# Reading a minibinder interface on a Corynebacterium DUF3168 protein

The target was a DUF3168 domain-containing protein from Corynebacterium stationis, or possibly one domain of it. Its site combined a stretch of strand surface with neighbouring loops, and the binder was a helical miniprotein of 93 residues. All structures and binding effects here were computed, so none should be taken as a laboratory finding.

Target sequence: MTPLAIVVQALTRALDVPVSTIMPTDRPPQHVIVTRIGSSEPTFGTSISRFLVECFAPSPLEAEQLGEEVHAAWLSSRGGSIHWIDSDHNLAPYDPPSTGSAGATGEAGVRRYQFTGSVQFLDRAF

Starting binder sequence: MSRLRVSPEDLEELRRALDAWIRRNEEEIRKDEDFRNRYGSAIVMYDVFAEGAASEEKIDLYLEYVRKKYGDDPDLVKFAEKLAERYRRERRQ

The predicted pose of the binder on its target:
């Protein structure tokens, strides 16, 4: 299982909202997108990857609340292949562009909070 | 495939050595990716040994790697040497 898949699975178990790696075709009101933004080379079954976690909701308050919930779930996700998990502690609003120039979600009524963090993975079958 | 039978006494000794190294280096592990990688690799090698799934080739490669790259970390070198010694002893039984 890839680092990205492991993180998506961990967050999916902890959250009531959908977690994905790409923008869903039929976007739910609240959802999370996880993107791997960097990784180390594996060494004797260990590696570290960095992730962007984007939390979407219809209003600024809902997006902030979702962001806080997801960030807490992130920090509590140690176990199994996830040996160490940390946050850059940069949870902040970053709304998609509202004009015809698209970020992933450029539509009215879509708000985003996001953070970055890192995860150390152990693969004992290396 | 035949798996090694692993002595609980050897596992406890190796775990204590690993935990001591972690405690001495806790600050560096938290701050420095290289120290965190040393930690992760050591845990994987301990777990592979503990499960009886270790191969002589992997253990020897790990010891060589630690000696070459981290020879100035005597506690990590000692852990890797203990791991290899215990593997060879248990294989010979």
């Amino acid at each position: 299982m890839t680092p990205l898949a492991i993180v998506v699975q961990a967050l999916t178990r902890a959250l009531d909202v959908p977690v994905s790696t790409i923008m869903p075709t039929d976007r739910p009101p609240q959802h999370v997108i996880v993107t791997r933004i960097g990784s180390s080379e594996p060494t004797f079954g260990t590696s570290i990857s960095r992730f962007l976690v984007e939390c979407f909701a219809p209003s600024p308050l809902e997006a902030e609340q979702l962001g806080e919930e997801v960030h807490a779930a992130w920090l509590s996700s140690r176990g199994g292949s996830i040996h160490w998990i940390d946050s850059d502690h940069n949870l902040a609003p970053y709304d998609p562009p509202s004009t015809g120039s698209a970020g992933a979600t450029g539509e009215a009524g879509v708000r985003r909070y996001q953070f970055t963090g890192s995860v150390q993975f152990l693969d004992r079958a290396f | 495939m035949s798996r090694l039978r692993v002595s609980p006494e050897d596992l406890e000794e190796l775990r204590r050595a690993l935990d001591a190294w972690i405690r001495r280096n806790e600050e560096e592990i938290r701050k420095d990716e290289d120290f965190r990688n040393r930690y992760g690799s050591a845990i994987v090698m301990y777990d592979v040994f503990a499960e009886g799934a270790a191969s002589e080739e992997k253990i020897d490669l790990y010891l060589e790697y630690v000696r070459k790259k981290y020879g100035d970390d005597p506690d990590l070198v000692k852990f890797a040497e203990k791991l290899a010694e215990r593997y060879r002893r248990e294989r010979r039984q």

On the target, the strands presented Thr46, Ile48, His83, Trp84, Gln120 and Leu122, while the loops presented Thr43, Phe44, Gly45, Arg124 and Phe126. The binder faced them with helices 2 and 3. A script chose the swaps, all in the binder, and each design was built on and compared with the best so far, called the incumbent.

## 1. Binder positions 33, 36 and 51

Introducing p.Glu33Val/p.Arg36His/p.Glu51Lys brought a steep decline in predicted binding. All three positions lay in helix 2. Glu33 had packed on target Ile48, and Arg36 had lain against target Ile48 and Trp84, with a backbone hydrogen bond linking it to target Gln120. Glu51 had no steady partner.

The new complex could not be placed reliably. Shorter side chains at 33 and 36 may have fallen short of the strands, but no swap could be blamed individually. The starting design remained the incumbent.

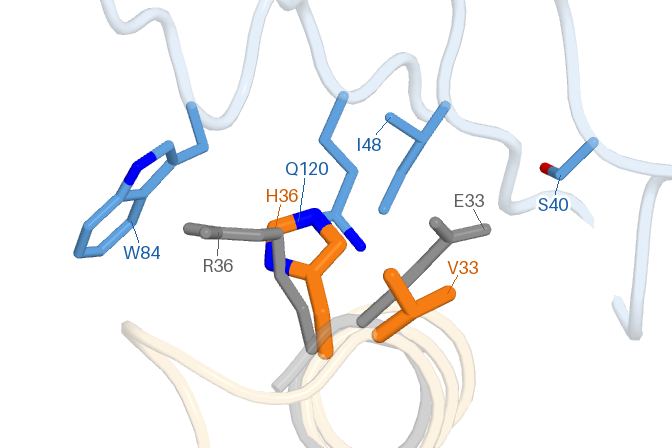
The p.Arg36His/p.Glu33Val swaps laid onto the earlier pose near target Ile48, Trp84 and Gln120, with old side chains gray, new ones orange and target residues blue. Only one of the repeated predictions is pictured each time, with dashes for its possible hydrogen bonds; the text goes by what most predictions agree on, which may be fewer bonds.

## 2. Binder positions 33, 44 and 47

Against the incumbent, p.Glu33Arg/p.Val44Glu/p.Asp47Thr lost heavily on predicted affinity. Besides reversing the charge beside target Ile48, it altered Val44, which had nestled against target Gly45, Leu122 and Phe126, and Asp47, which had formed a salt bridge with target Arg124.

No trustworthy pose emerged. A carboxylate is costly to bury among nonpolar groups and threonine cannot form a salt bridge, so either could have contributed. The swaps were dropped.

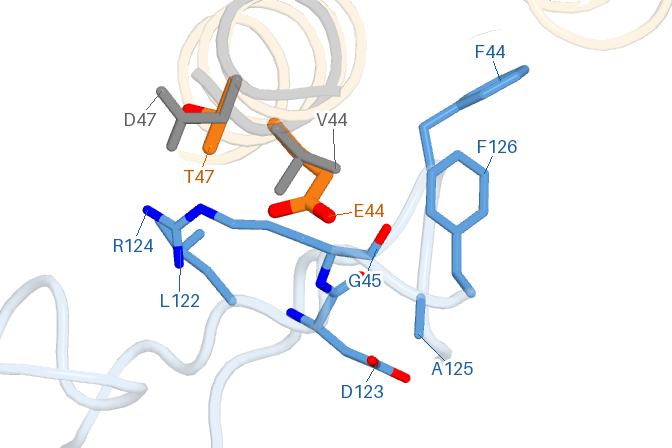
The p.Val44Glu/p.Asp47Thr swaps overlaid on the earlier pose, with target Gly45, Leu122, Arg124 and Phe126.

## 3. Binder positions 61 and 62

The p.Leu61Asn/p.Tyr62Met mutant was expected to bind far less avidly than the incumbent. Both original helix 3 residues had packed on target Phe44. Asn61 made no lasting contact, whereas Met62 kept that ring and also reached target Phe126.

Helix 2 contacts shifted too. Binder Ser41 moved its hydrogen bond from the backbone of target Thr43 to that of Phe44. Binder Val44 took over from Val48 against target Arg124, and binder Met45 lost target Phe126. Poorer nonpolar cover for target Phe44 was a plausible cause of the decline, and neither swap was kept.

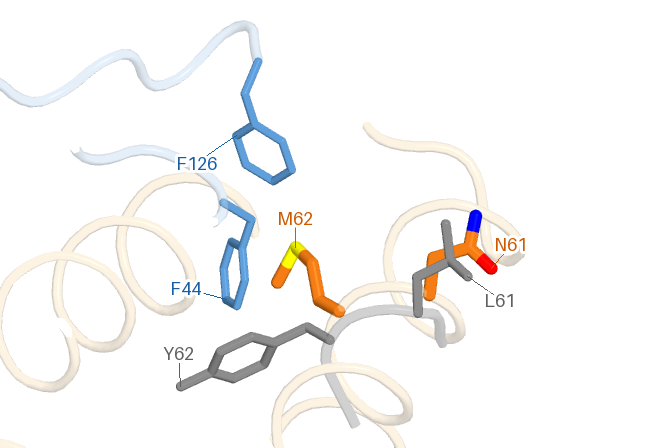
The p.Tyr62Met/p.Leu61Asn swaps beside target Phe44 and Phe126.

## 4. Binder positions 39, 40 and 58

Variant p.Tyr39Glu/p.Gly40Ala/p.Lys58Ile showed a large loss in computed affinity. In helix 2, Tyr39 had packed against and hydrogen bonded to target His83, while Gly40 had only grazed target Thr46, Gln120 and Leu122. In helix 3, Lys58 had rested on target Phe126 and hydrogen bonded to its backbone.

The variant's placement was uncertain, and it was discarded. Isoleucine's side chain cannot donate a hydrogen bond, which offered one possible explanation.

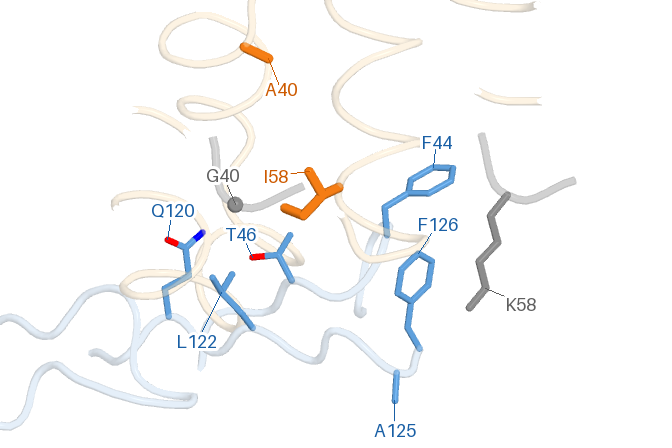
The p.Gly40Ala/p.Lys58Ile swaps superimposed on the earlier pose, near target Thr46, Gln120, Leu122 and Phe126.

## 5. Binder positions 58 and 61

With p.Lys58Ile/p.Leu61Gln came a sharp fall in modelled binding. The pair removed the amine available to the backbone of target Phe126 and put a polar amide where leucine had met target Phe44.

No dependable arrangement was found, and the incumbent stayed. Disturbing the partners of both aromatic residues may have loosened the hold of helix 3.

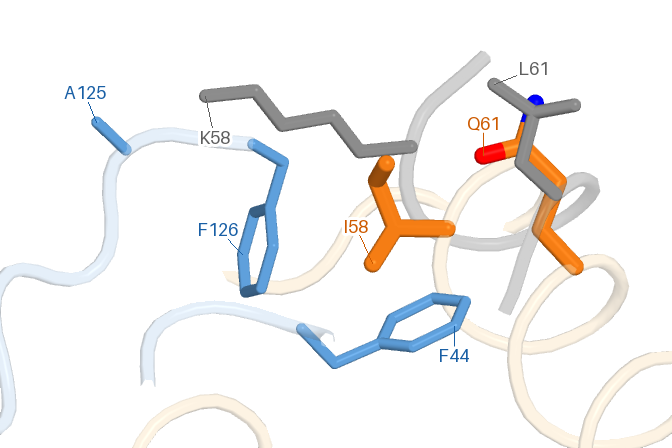
The p.Lys58Ile/p.Leu61Gln swaps with target Phe44 and Phe126.

## 6. Binder positions 36, 48 and 65

The p.Arg36Gln/p.Val48Phe/p.Tyr65Val design trailed the incumbent by a wide margin in predicted affinity. Arg36 had spanned target Ile48 and Trp84, Val48 in helix 2 had touched target Arg124, and Tyr65 in helix 3 had covered target Thr43 and Phe44.

Two side chains shrank and one grew, so both gaps and crowding were conceivable. Without a credible pose these could not be distinguished, and nothing was carried forward.

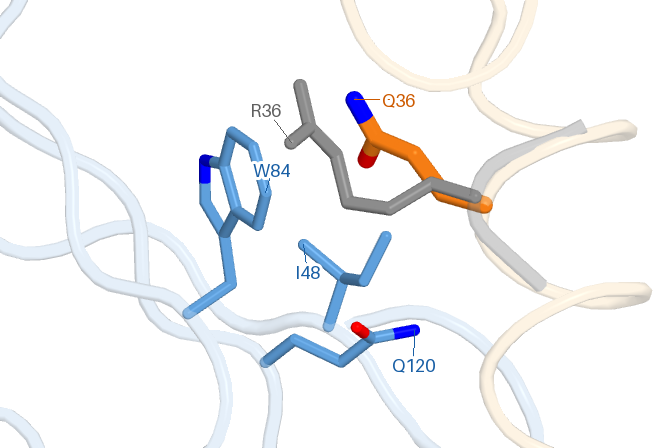
The p.Arg36Gln swap set onto the earlier pose, beside target Ile48, Trp84 and Gln120.

## 7. Binder positions 33, 39 and 44

The p.Glu33Val/p.Tyr39Trp/p.Val44Asn mutant was predicted to hold the target much more weakly than the incumbent. It shortened the side chain at target Ile48, replaced the phenol at target His83 with a bulkier indole, and brought an amide to target Leu122 and Phe126.

The docking geometry remained unresolved. As in design 2, a polar group at binder position 44 may have suited its greasy surroundings poorly, though other swaps accompanied it both times. The design was set aside.

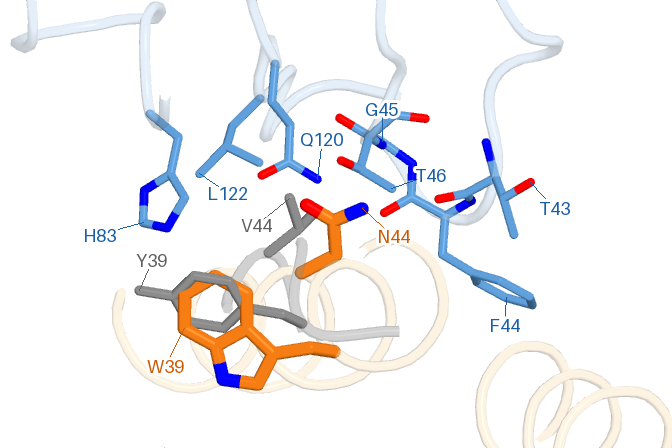
The p.Val44Asn/p.Tyr39Trp swaps laid over the earlier pose, with target Gly45, His83 and Leu122.

## 8. Binder positions 39 and 40

For p.Tyr39Ser/p.Gly40Ala, the computed result was a gain in affinity. Ser39 gave up tyrosine's packing on target His83 but kept a hydrogen bond to it. Ala40 packed on target Thr46 and His83, where glycine had offered almost no contact. Binder Arg36 lost its backbone hydrogen bond with target Gln120.

Alanine's methyl group may have filled a small gap while steadying the helix. It had also been present in design 4, however, so it did not guarantee a gain, and the credit belonged to the pair. Both swaps entered the new incumbent.

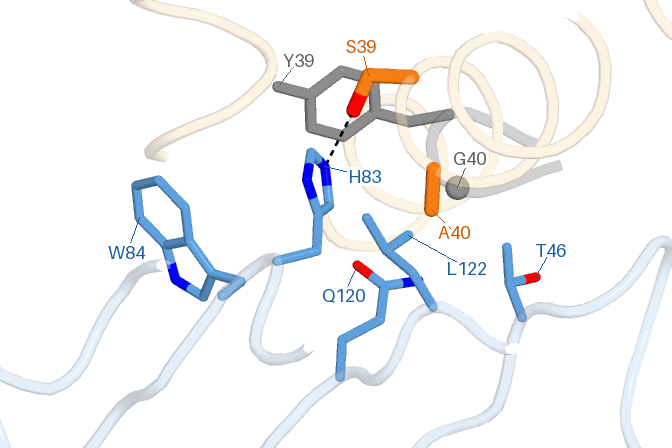
The p.Gly40Ala/p.Tyr39Ser swaps near target Thr46, His83 and Gln120.

## 9. Binder positions 37, 61 and 62

Introducing p.Asn37Asp/p.Leu61Gln/p.Tyr62Phe greatly reduced predicted binding. In the incumbent, Asn37 of helix 2 had hydrogen bonded to target Gln120, and Leu61 and Tyr62 had leaned on target Phe44.

The modelling produced no convincing complex, and the swaps were rejected. Every polar replacement of Leu61 had now accompanied a large loss, suggesting, without isolating the effect, that target Phe44 favored a hydrocarbon neighbour.

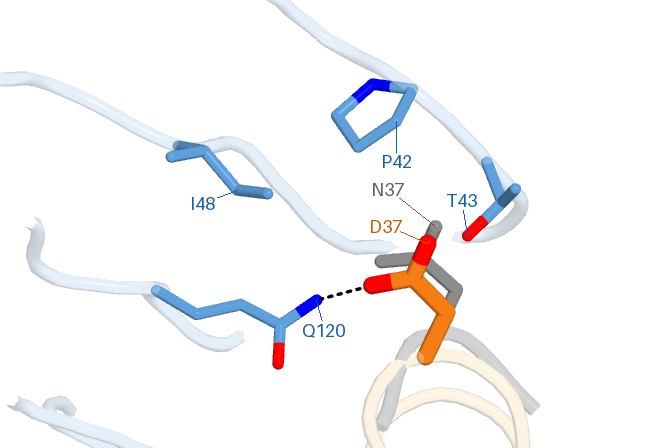
The p.Asn37Asp swap with target Thr43, Ile48 and Gln120.

## 10. Binder positions 37 and 47

Set against the incumbent, p.Asn37Asp/p.Asp47Glu lost badly on modelled affinity. Asp37 lacked asparagine's hydrogen bond and merely brushed target Thr43, Thr46 and Gln120. Glu47 preserved both the packing and the salt bridge with target Arg124, but binder Val48 lost touch with that arginine.

Keeping the charge pair was thus not enough. The longer acid may have displaced the arginine, or the missing hydrogen bond may have mattered more. The incumbent stood.

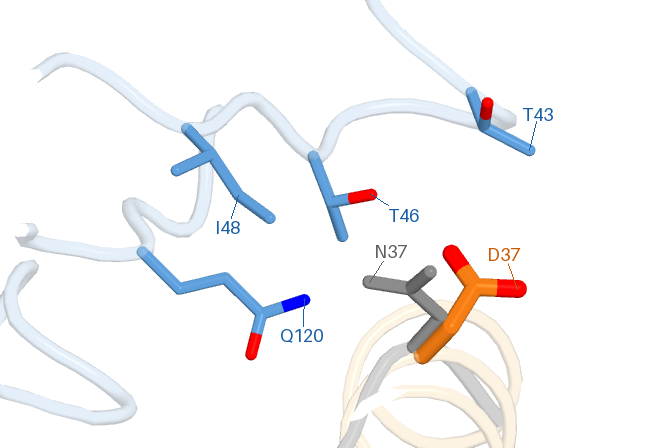
The p.Asn37Asp swap among target Thr43, Thr46, Ile48 and Gln120.

## 11. Binder positions 47 and 62

The p.Asp47Asn/p.Tyr62Lys mutant was expected to bind much less tightly than the incumbent. Asparagine kept roughly the shape of Asp47 but not the charge that had paired with target Arg124. Lysine replaced an aromatic partner of target Phe44 with a flexible cation.

Its position on the target was unclear, so harm from either change remained an inference. Neither was retained.

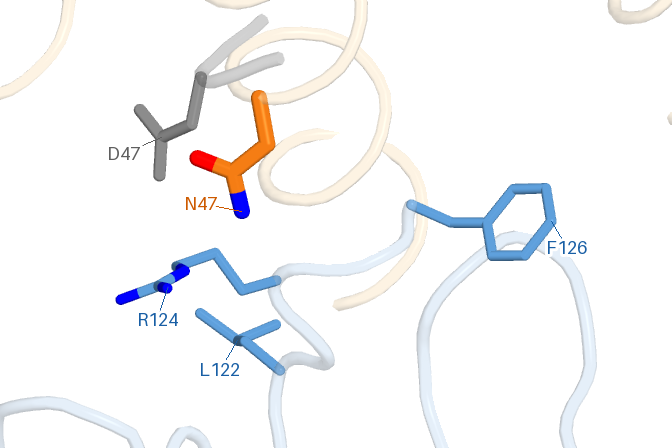
The p.Asp47Asn swap beside target Leu122, Arg124 and Phe126.

## 12. Binder positions 47, 58 and 62

Variant p.Asp47Glu/p.Lys58Ile/p.Tyr62Phe registered a large drop in predicted affinity. It lengthened the acid facing target Arg124, removed the amine near target Phe126, and took the hydroxyl off the ring packed against target Phe44.

Two of these swaps were chemically conservative, yet no reliable pose resulted. Losing lysine's hydrogen bond was again a possible cause, and the design was abandoned.

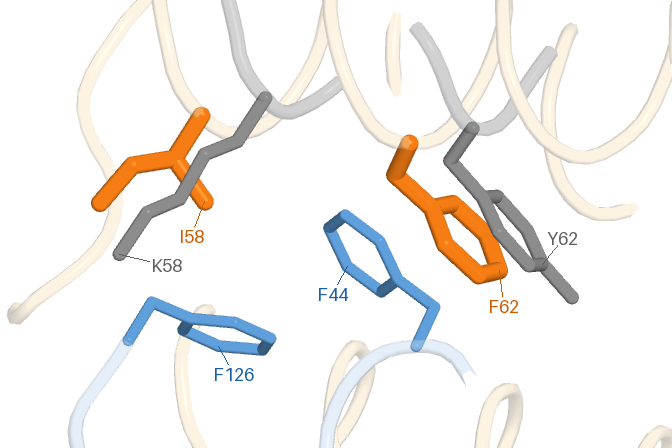
The p.Lys58Ile/p.Tyr62Phe swaps next to target Phe44 and Phe126.

## 13. Binder positions 30, 36 and 44

With p.Arg30Leu/p.Arg36Lys/p.Val44Ile, computed binding declined steeply. Arg30 in helix 1 and Arg36 in helix 2 had both packed on target Trp84, and each lost its flat guanidinium group. Isoleucine added a carbon where Val44 had met target Gly45, Leu122 and Phe126.

The complex could not be modelled with assurance, and the incumbent was kept. Position 44 may have been sensitive to size as well as polarity, although the changes at target Trp84 could equally have been responsible.

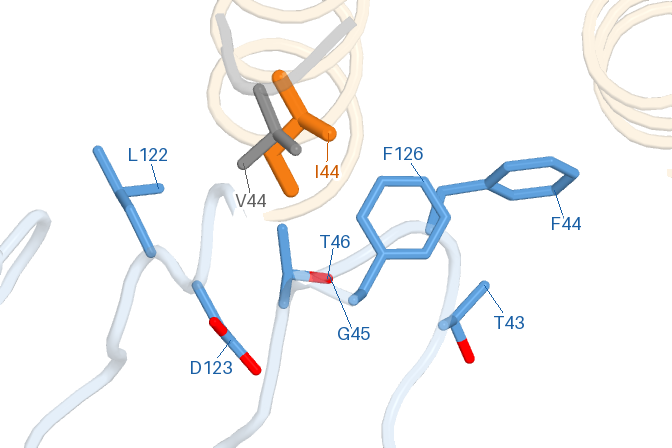
The p.Val44Ile swap placed on the earlier pose, with target Gly45, Thr46, Leu122 and Phe126.

## 14. Binder positions 37 and 58

Compared with the incumbent, p.Asn37Asp/p.Lys58Ile fell far behind on predicted affinity. It altered two hydrogen-bonding residues, Asn37 at target Gln120 and Lys58 at the backbone of target Phe126.

No well-defined binding mode appeared, and the pair was dropped. Ile58 had accompanied a large loss in each of its settings, which pointed toward a role for lysine's reach and amine, though it was never tested alone.

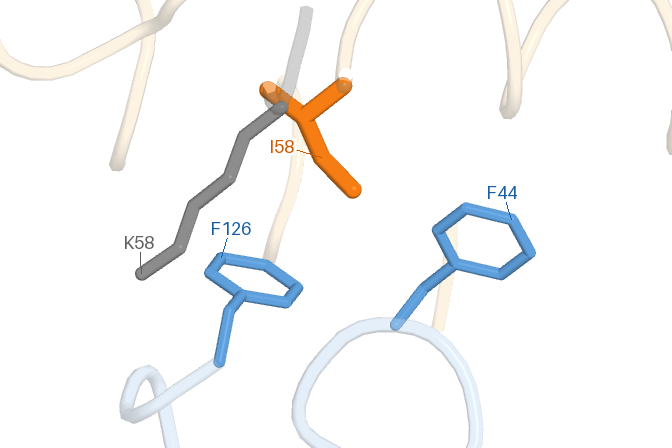
The p.Lys58Ile swap near target Phe44 and Phe126.

## 15. Binder positions 30, 33 and 37

The p.Arg30Glu/p.Glu33Gln/p.Asn37Asp mutant was predicted to bind more avidly than the incumbent. Glu30 packed on target Trp84 as arginine had, despite the reversed charge. Gln33 kept glutamate's contact with target Ile48 and added a hydrogen bond to target Gln120, to which Asp37 also bonded, as asparagine had.

Asp37 had appeared in three losing designs, so its effect seemed to depend on context. Neutralizing position 33, one helical turn away, may have spared it repulsion from a neighbouring acid. No swap was isolated, and all three passed into the new incumbent.

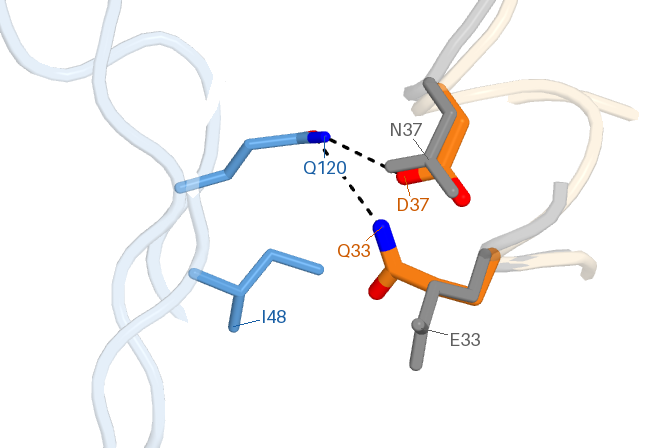
The p.Asn37Asp/p.Glu33Gln swaps with target Ile48 and Gln120.

## 16. Binder positions 2 and 55

Variant p.Ser2Pro/p.Ser55Thr yielded a gain in computed affinity. Both positions lay in loops, and neither touched the target steadily before or after, so contacts did not explain the result. An effect on the binder's own conformation was possible. Both swaps were kept.

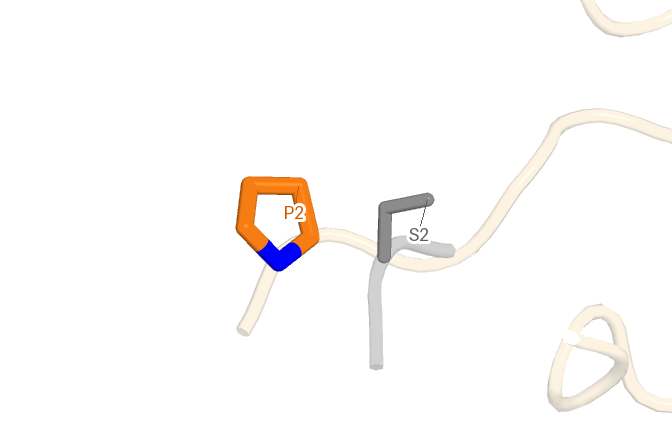
The p.Ser2Pro swap, with the old binder laid onto the new pose and no target residue close enough to draw.

## The final design and what the target favored

The best design overall was design 16, carrying p.Ser2Pro/p.Arg30Glu/p.Glu33Gln/p.Asn37Asp/p.Tyr39Ser/p.Gly40Ala/p.Ser55Thr. It was predicted to bind far better than the starting design, with a confidently modelled interface.

Final binder sequence: MPRLRVSPEDLEELRRALDAWIRRNEEEIEKDQDFRDRSASAIVMYDVFAEGAATEEKIDLYLEYVRKKYGDDPDLVKFAEKLAERYRRERRQ

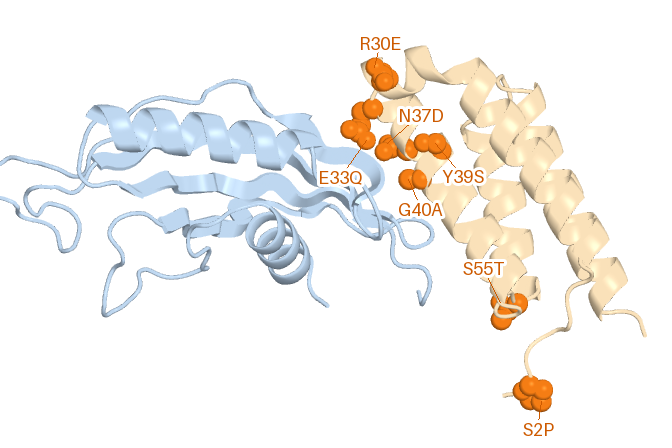
The whole final complex, with the target pale blue, the binder pale orange and side chains that differ from the start as orange spheres.

At the target's loops, the predictions favored keeping the original binder residues. Nonpolar Met45 and Leu61 and aromatic Tyr62 and Tyr65 gathered around target Phe44. Compact Val44 fitted against target Gly45, Thr46, Leu122 and Phe126. Short, acidic Asp47 paired with target Arg124, supported by Val48, and long, basic Lys58 reached the backbone of target Phe126.

Along the strands, the predictions favored small binder residues at target His83: Ser39 for hydrogen bonding and Ala40 for packing. Longer side chains, Glu30 and Arg36, lay on target Trp84. Asp37 bonded to target Gln120 when introduced with Glu30 and neutral Gln33. The latter packed on target Ile48, although its own hydrogen bond was not seen in the final model.

The predictions argued against polar residues at binder positions 44 and 61, extra bulk at 44, a neutral or longer residue at 47, isoleucine at 58, and replacing Arg36 or Tyr62. Because every swap was tested in company, these cautions applied most firmly to the combinations tried.